# Substitutions in an antibody Fv modelled against human ELFN1

The target was the fibronectin type-III domain of human ELFN1.

Target sequence: QAEARPLIKVKQLTQNSATITVQLPSPFHRMYTLEHFNNSKASTVSRLTKAQEEIRLTNLFTLTNYTYCVVSTSAGLRHNHTCLTICL

Starting Fv, numbered sequentially along each chain: VH: QITLKESGPTLVKPTQTLTLTCTVSGFSLTDYFMNWIRQPPGKALEWLGVIGQSGDKKYNAAFMSRLTITKDNSKNQVVLTMNNMDPVDTATYYCARRGTTVQLLALDYWGQGTLVTVSS VL: DIQMTQSPSSLSASVGDRVTITCKASQHIVFLLAWYQQKPGKAPKLLIYDASNRATGVPDRFSGSGYGTDFTFTISSLQPEDIATYFCQQYHRNPLTFGQGTKLEIK

A model of the two together, with the target as the first chain:
């Protein structure tokens, strides 16, 4: 059986920004965040509280990879559900 | 159907400038990033740089003082220029394409490569 | 720069064997890792991207896995045509960097 997973889609790209949409599975039984991985460290971009969220990512450089993942934490363990890599 | 082909001199003398041309078909240079990579004999592949869809560029810092990448979208050509060649620059040079954000970001198609020998 | 270290440097196996090659990144690269096959005199061919996805037209016997710094490439049942050198490559950060390669031979 197919499992519902968060979906990340690109809505718009410019030379220095990206707008993405995130669709979360329903019902929500977890706390979700959108995280950005930079070098060896992840940082929180936004807490995700709606079934569909639109997030603007600004001040991005061209030819640079930016990886964003939808993450949840359960029992102290992080779970990366889906990721998107943006390269302008 | 998708092809990339490197062309240019195969023998260069030390201090001379190398110019290589990558000619592509089966896709548009406005839709993909184009990379240059080299492989010295018996050694690992080395990434030289990339030129993006709009013509902006990133170079490997180890080579950036000697390196220029340009492109001509209408001719389907990407050009590598590398100044002040040295025998250690002897390698097979490849061009390779890379997709954008919603595409495959790995190097999915490579040219056949061209061996450039730098010697007196 | 992110160093990619492959193991082993060379490998000899029989047709039908399961072959495993590992690649270790010096920094966390999420899953932004590809595996390439390079036969003598030929350009590298993409086999696996994003650590575990097979490129179009790549046989099911080739697979990959990993996350973070430790990655594995597997050929489930070695075929004679799989003689080649195999490379990992990270694309998380510039400069793009490659493993030194694993030369695979048939016994």
């Amino acid at each position: 059986q197919a499992e519902a997973r968060p979906l990340i889609k690109v809505k718009q790209l410019t030379q220095n920004s990206a707008t993405i949409t995130v669709q979360l599975p329903s019902p929500f039984h977890r706390m979700y965040t959108l995280e950005h991985f930079n070098n060896s460290k992840a940082s929180t971009v936004s807490r995700l509280t709606k079934a569909q969220e639109e997030i603007r990512l600004t001040n991005l450089f061209t030819l640079t990879n930016y990886t964003y993942c939808v993450v949840s934490t359960s029992a102290g363990l992080r779970h990366n559900h889906t990721c998107l890599t943006i390269c302008l | 159907q998708i092809t990339l082909k490197e062309s240019g001199p195969t023998l260069v003398k030390p201090t001379q400038t190398l110019t290589l041309t990558c000619t592509v078909s089966g896709f548009s240079l406005t839709d993909y990033f184009m990379n240059w990579i080299r492989q010295p004999p018996g050694k690992a592949l080395e990434w030289l740089g990339v030129i993006g869809q709009s013509g902006d560029k990133k170079y490997n810092a180890a080579f950036m003082s000697r390196l220029t990448i340009t492109k001509d979208n209408s001719k389907n050509q990407v050009v590598l220029t590398m100044n002040n060649m040295d025998p250690v620059d002897t390698a097979t040079y490849y061009c390779a394409r890379r997709g954008t954000t919603v595409q495959l970001l790995a190097l999915d198609y490579w040219g056949q490569g061209t061996l450039v020998t730098v010697s007196s | 720069d992110i160093q990619m270290t492959q193991s082993p440097s060379s490998l000899s196996a029989s047709v039908g064997d399961r072959v495993t090659i590992t690649c270790k990144a010096s920094q966390h690269i999420v899953f932004l890792l590809a595996w390439y096959q390079q036969k003598p005199g030929k350009a590298p061919k993409l086999l696996i991207y994003d650590a575990s996805n097979r490129a179009t037209g790549v046989p099911d016997r080739f697979s990959g896995s990993g996350y973070g710094t430790d990655f594995t490439f597997t050929i489930s049942s070695l075929q004679p045509e799989d003689i080649a050198t195999y490379f990992c490559q990270q694309y998380h950060r510039n400069p793009l960097t490659f493993g030194q390669g694993t030369k695979l031979e048939i016994k």

All structures and outcomes here were computed predictions, not laboratory measurements.

## Light-chain H28Q

Introduced into the starting Fv, light-chain H28Q left predicted binding about the same. His28, in CDR-L1, had rested against target Phe37 and Ser40, whereas glutamine reached only Ser40. The contact between the histidine and phenylalanine rings therefore seemed to contribute little. The starting Fv remained the baseline, the best design so far.

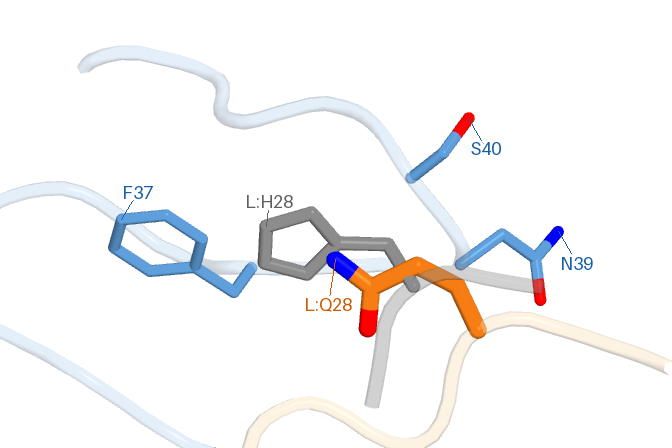
Light-chain H28Q, with the old side chain in gray, the new one in orange, and target Phe37, Asn39 and Ser40 in blue. Only one of the repeated predictions is pictured each time, with dashes for its possible hydrogen bonds; the description keeps to bonds found in a majority of the models.

## Heavy-chain R98Q

The prediction for heavy-chain R98Q was much weaker binding than the baseline. Arg98, in CDR-H3, had formed a hydrogen bond to target Asn65. Glutamine can also donate hydrogen bonds, but it is shorter and uncharged, so it may have fallen short of that partner. The variant could not be placed reliably on the target, which left this explanation unconfirmed.

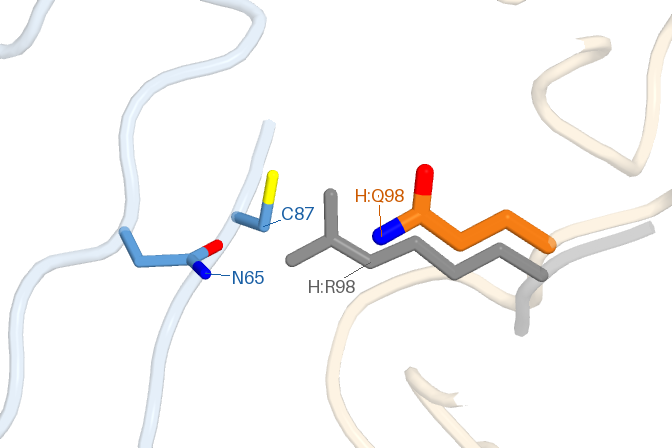
Heavy-chain R98Q with target Asn65 and Cys87.

## Light-chain F31Y

By the model's reckoning, the light-chain F31Y variant was a stronger binder than the baseline. Phe31, in CDR-L1, had lain against target Cys83. Tyrosine kept that contact, also met target Thr67, and hydrogen-bonded to both the backbone and the side chain of target Thr85. The added hydroxyl probably suited the exposed polar groups of this strand while the ring preserved the packing. F31Y was carried forward.

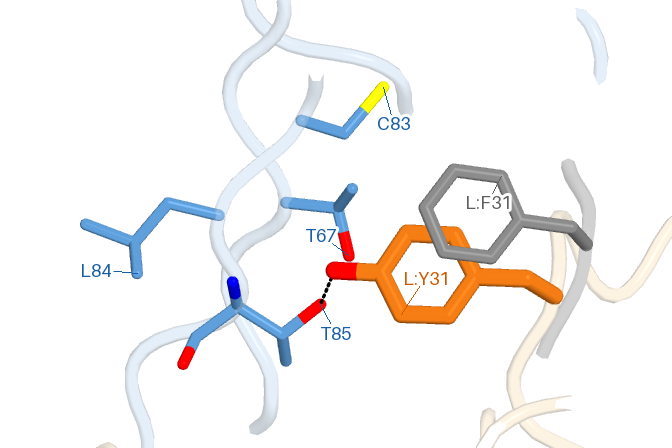
Light-chain F31Y with target Thr67, Cys83, Leu84 and Thr85.

## Light-chain H28D and L32Q

For the Fv carrying light-chain H28D and L32Q, modelled association was strongly disfavored relative to the baseline. In CDR-L1, His28 had contacted target Phe37 and Ser40, and Leu32 had leaned on target Thr85. No dependable bound structure emerged. A negative charge near Phe37 or the loss of nonpolar packing on Thr85 could have been responsible, but the effects could not be separated.

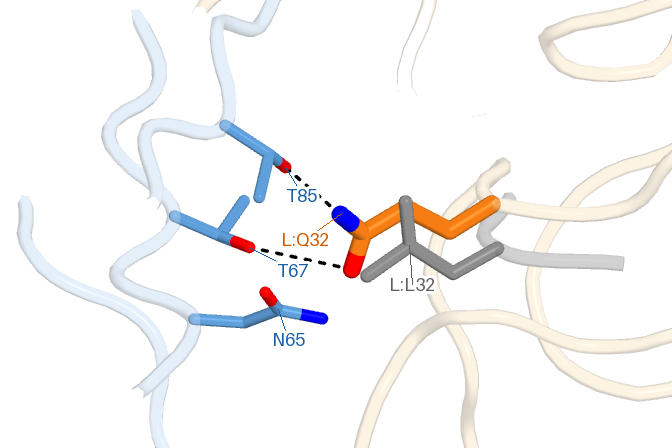
Light-chain L32Q with target Asn65, Thr67 and Thr85.

## Light-chain Y31P

Placing Y31P in the light chain impaired predicted binding. Tyr31 had packed against target Thr67 and Cys83 and hydrogen-bonded to Thr85, while proline made no lasting contact with the target. Proline has neither the reach nor the hydroxyl of tyrosine, and its restricted backbone may also have disturbed CDR-L1.

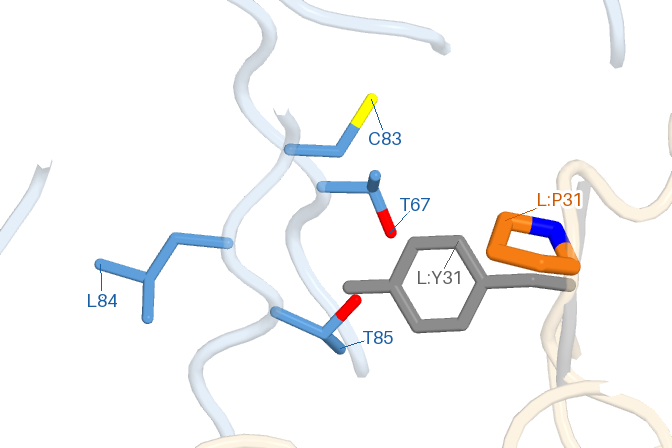
Light-chain Y31P with target Thr67, Cys83, Leu84 and Thr85.

## Light-chain Y31I

For light-chain Y31I, the computed result was weaker binding than the baseline. Isoleucine still touched target Cys83 but gave up tyrosine's packing on Thr67 and its hydrogen bonds to Thr85. Elsewhere, light-chain Arg93 lost its hydrogen bond to target Asn38. Hydrophobic bulk alone apparently could not replace a ring with a polar tip.

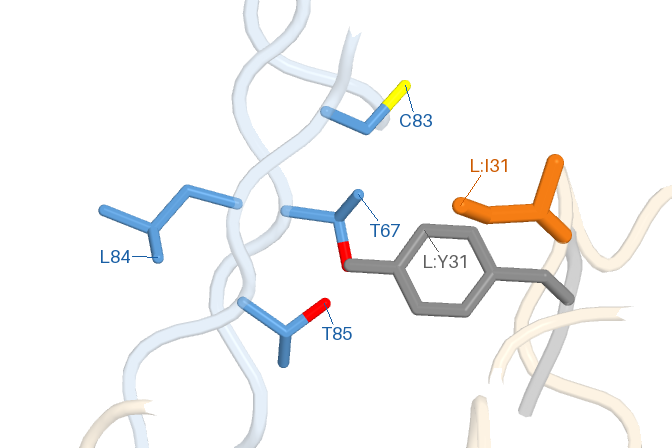
Light-chain Y31I with target Thr67, Cys83, Leu84 and Thr85.

## Heavy-chain R98F

The model rated the heavy-chain R98F variant a far weaker binder than the baseline. The phenylalanine side chain cannot supply arginine's hydrogen bond to target Asn65, and no trustworthy binding arrangement was found. With both an amide and an aromatic ring faring badly, the position appeared to need arginine's combination of length, charge and hydrogen-bond donors.

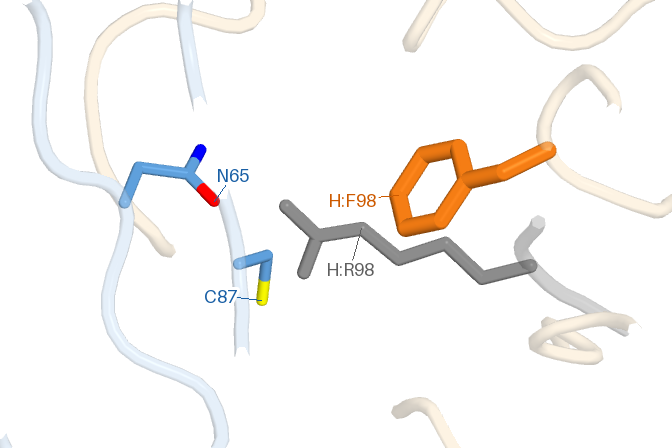
Heavy-chain R98F with target Asn65 and Cys87.

## Light-chain Y31F and N94M

With light-chain Y31F and N94M, predicted association was less favorable than for the baseline. Phe31 stayed against target Thr67 and Cys83 but lacked the hydrogen bonds to Thr85. In CDR-L3, Met94 packed against target Leu63, where asparagine had hydrogen-bonded to the backbone. Light-chain His28 also shifted from target Phe37 to Asn39, and light-chain Tyr67, in the framework, lost its hydrogen bond to target Asn80. Undoing F31Y plausibly contributed, although the share due to N94M was unknown.

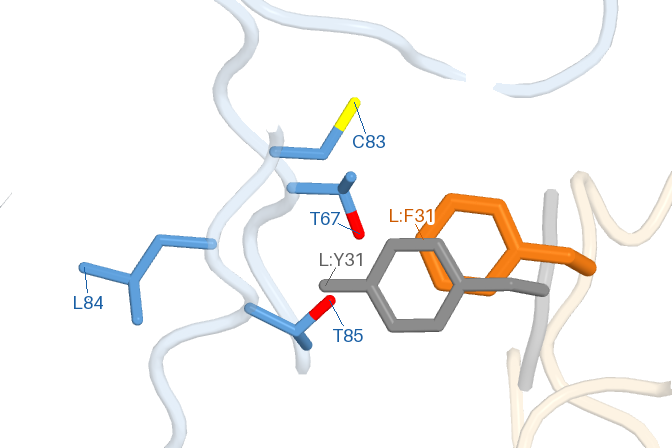
Light-chain Y31F with target Thr67, Cys83, Leu84 and Thr85.

## Heavy-chain Q53R and V102N

When introduced together, heavy-chain Q53R and V102N improved predicted binding. In CDR-H2, Gln53 had made no consistent target contact, and arginine only brushed target Thr14 and Leu88. In CDR-H3, Val102 had grazed target Val10, while asparagine sat just within reach of target Leu84 and Thr85. Such marginal contacts did not explain the gain, and neither substitution could be credited alone. Both entered the baseline.

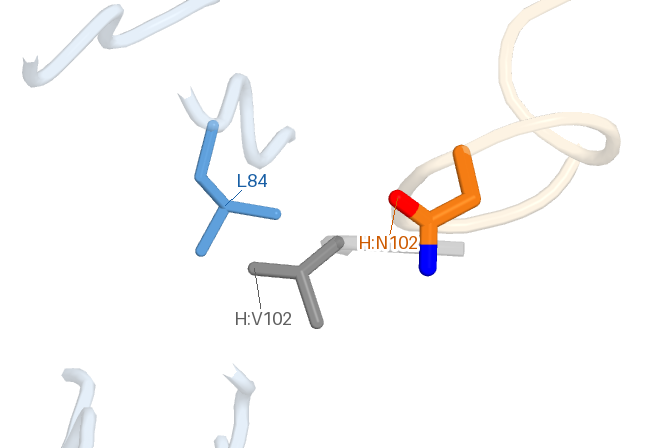
Heavy-chain V102N with target Leu84, the old binder superimposed on the new pose.

## Heavy-chain G52R and light-chain L32Y

The prediction for heavy-chain G52R with light-chain L32Y was sharply weakened binding relative to the baseline. Heavy-chain Gly52, in CDR-H2, had made glancing contact with target Leu63, and light-chain Leu32 had packed against target Thr85. Both replacements were larger, so crowding at either site was possible, but the modelled complex was too uncertain to show it.

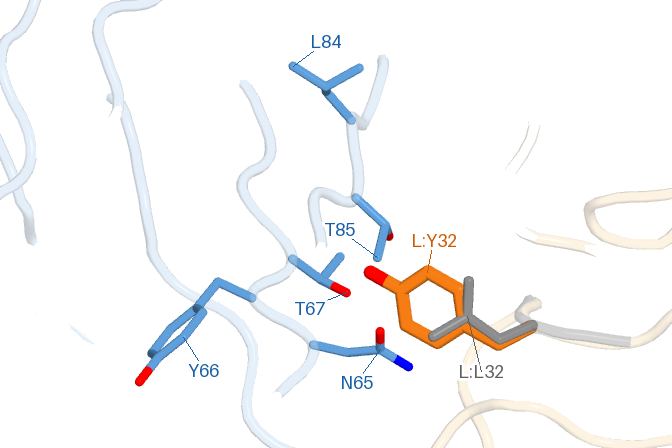
Light-chain L32Y with target Asn65, Tyr66, Thr67, Leu84 and Thr85, the variant superimposed on the earlier design's pose.

## Heavy-chain D56G and N102Q

As modelled, the heavy-chain D56G and N102Q variant was a weaker binder than the baseline. Asp56, in CDR-H2, had hydrogen-bonded to target Thr62 and packed against Leu63. Glycine kept only a faint touch on Leu63, and heavy-chain Val50 lost its packing there too. Gln102 skimmed target Thr85, where asparagine had skimmed Leu84 as well. A looser hold on the target's Thr62–Leu63 loop was a plausible cause, though D56G was not tested alone.

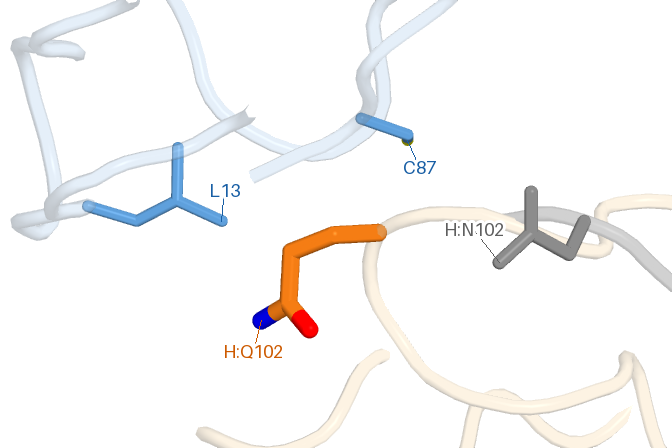
Heavy-chain N102Q with target Leu13 and Cys87, the old binder superimposed on the new pose.

## Heavy-chain F33L and light-chain Y31F

For the Fv carrying heavy-chain F33L and light-chain Y31F, computed association was disfavored relative to the baseline. Heavy-chain Phe33, in CDR-H1, had spanned target Leu63, Cys87 and Leu88, but leucine reached only Leu63. Light-chain Phe31 retained target Cys83 while losing the packing on Thr67 and Thr85 and the hydrogen bonds to Thr85. New packing between heavy-chain Asp56 and target Thr62 evidently did not compensate.

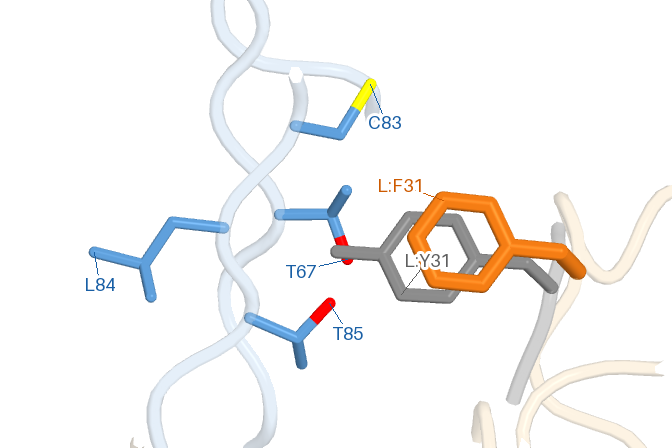
Light-chain Y31F with target Thr67, Cys83, Leu84 and Thr85.

## Heavy-chain N102F and light-chain N94L

Introducing heavy-chain N102F and light-chain N94L impaired predicted binding. Heavy-chain Phe102 settled against target Val10, replacing asparagine's slight contacts with Leu84 and Thr85. Light-chain Asn94 only grazed target Leu63 in this baseline, and leucine did likewise. The added hydrophobic packing brought no net benefit, and the contacts offered no clear reason for the decline.

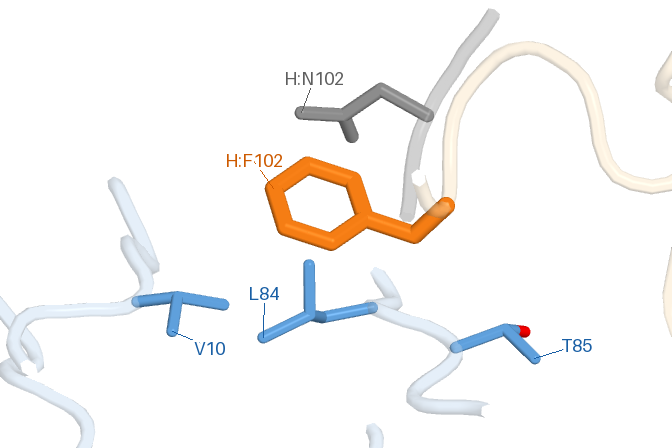
Heavy-chain N102F with target Val10, Leu84 and Thr85.

## Light-chain N94F

For light-chain N94F, computed binding was essentially unchanged from the baseline. Phenylalanine lay against target Leu63, which asparagine had scarcely reached. Several heavy-chain residues already contacted that leucine, so further coverage may have had little to add. The baseline kept Asn94.

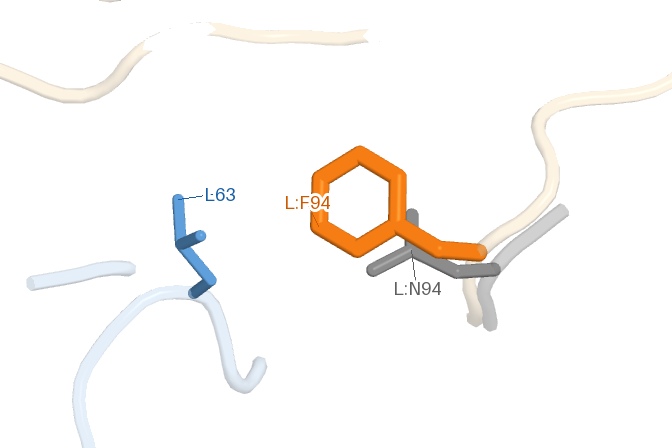
Light-chain N94F with target Leu63.

## Heavy-chain F33L

By the model's estimate, the variant with heavy-chain F33L alone bound about as well as the baseline. Leucine again held target Leu63 and gave up Cys87 and Leu88, suggesting that the ring's extra reach was dispensable. This pointed to light-chain Y31F as the likelier cause of the decline when the two were combined. Phe33 was retained.

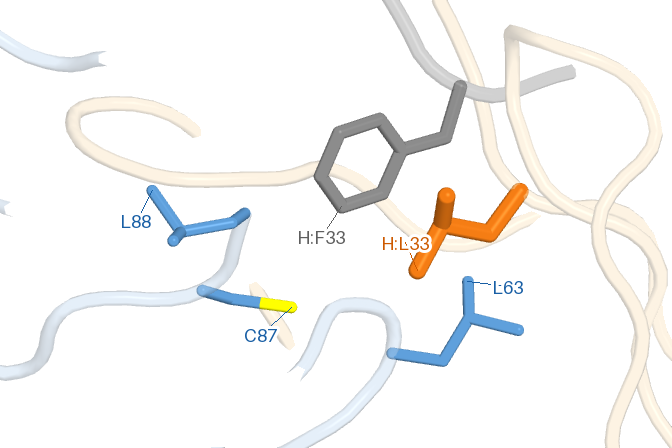
Heavy-chain F33L with target Leu63, Cys87 and Leu88.

## Heavy-chain G52S and R53Y

With heavy-chain G52S and R53Y, predicted association was less favorable than for the baseline. Ser52 packed against target Leu63 and Tyr53 against target Leu88, where glycine and arginine had made only passing contact, so the contacts did not account for the result. CDR-H2 may have depended on glycine's backbone freedom or on arginine's charge, but the paired change could not distinguish these possibilities.

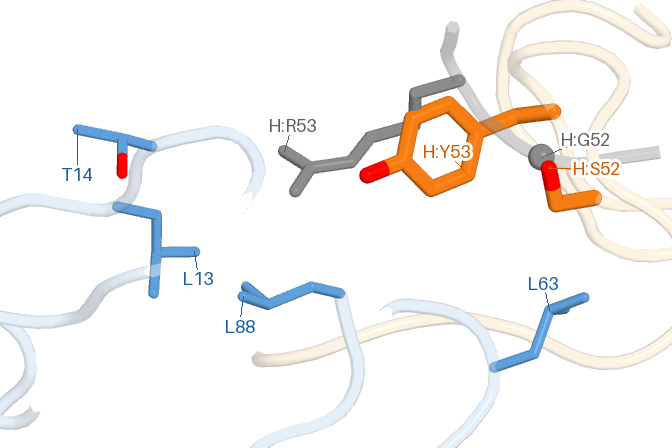
Heavy-chain G52S and R53Y with target Leu13, Thr14, Leu63 and Leu88.

## Light-chain V30L

When introduced into the baseline, light-chain V30L improved predicted binding. Val30, in CDR-L1, had packed only against target Asn39 in that design. Leucine kept this contact and extended to target Phe37 and Thr67. Its extra carbon probably let it fill the space beside the aromatic ring and the threonine on these strands. V30L was carried forward.

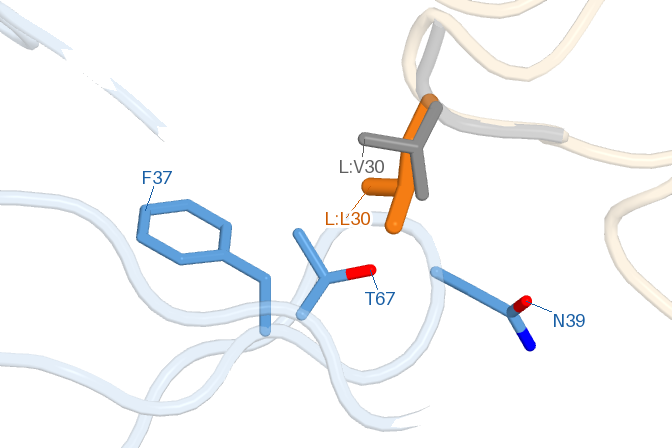
Light-chain V30L with target Phe37, Asn39 and Thr67.

## Heavy-chain L105S

The prediction for heavy-chain L105S was weaker binding than the baseline. Leu105, in CDR-H3, had rested on target Thr85, which the smaller, polar serine hardly reached. Threonine has a methyl group as well as a hydroxyl, and the result suggested that nonpolar cover of Thr85 mattered alongside hydrogen bonding to it.

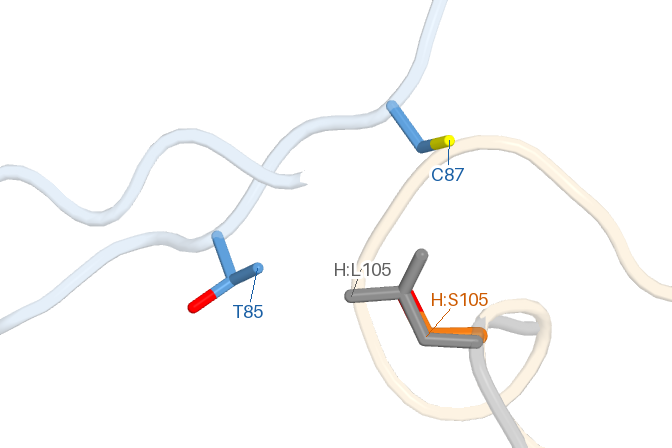
Heavy-chain L105S with target Thr85 and Cys87.

## Heavy-chain Q53R and V102N with light-chain V30L and F31Y

The best design overall carried these four substitutions. It ranked far above the starting Fv, and its interface was predicted with confidence.

Final Fv: VH: QITLKESGPTLVKPTQTLTLTCTVSGFSLTDYFMNWIRQPPGKALEWLGVIGRSGDKKYNAAFMSRLTITKDNSKNQVVLTMNNMDPVDTATYYCARRGTTNQLLALDYWGQGTLVTVSS VL: DIQMTQSPSSLSASVGDRVTITCKASQHILYLLAWYQQKPGKAPKLLIYDASNRATGVPDRFSGSGYGTDFTFTISSLQPEDIATYFCQQYHRNPLTFGQGTKLEIK

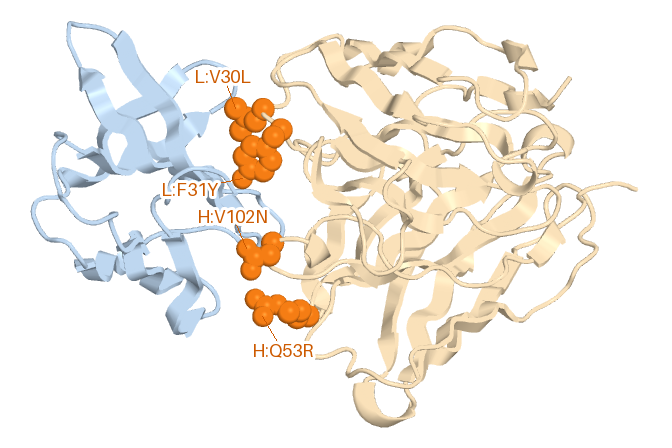
The whole final complex, with the target in pale blue, the binder in pale orange, and side chains that differ from the start as orange spheres.

## What the predictions favored against ELFN1

The predictions favored both polar and nonpolar contact around target Thr85. Tyrosine at light-chain 31 supplied the hydrogen bonds and outranked phenylalanine, isoleucine and proline, while leucines at heavy-chain 105 and light-chain 32 supplied packing. Nearby, leucine was preferred to valine at light-chain 30, where it reached target Phe37, Asn39 and Thr67.

On the target's Thr62–Asn65 loop, the strongest preference was for arginine at heavy-chain 98, hydrogen-bonded to Asn65. Heavy-chain Gly52 and Asp56 also seemed worth keeping there, as did heavy-chain Arg53 and Asn102 at the margins of the interface. The evidence for those four, and for light-chain Leu32, came only from paired substitutions.

Light-chain H28Q, light-chain N94F and heavy-chain F33L were each tolerated, so gaining or losing a contact did not by itself settle the ranking. The predictions argued against replacing heavy-chain Arg98, removing the hydroxyl of light-chain Tyr31, or making heavy-chain Leu105 small and polar. They also suggested caution with added bulk at heavy-chain 52 and with changes at light-chain 32.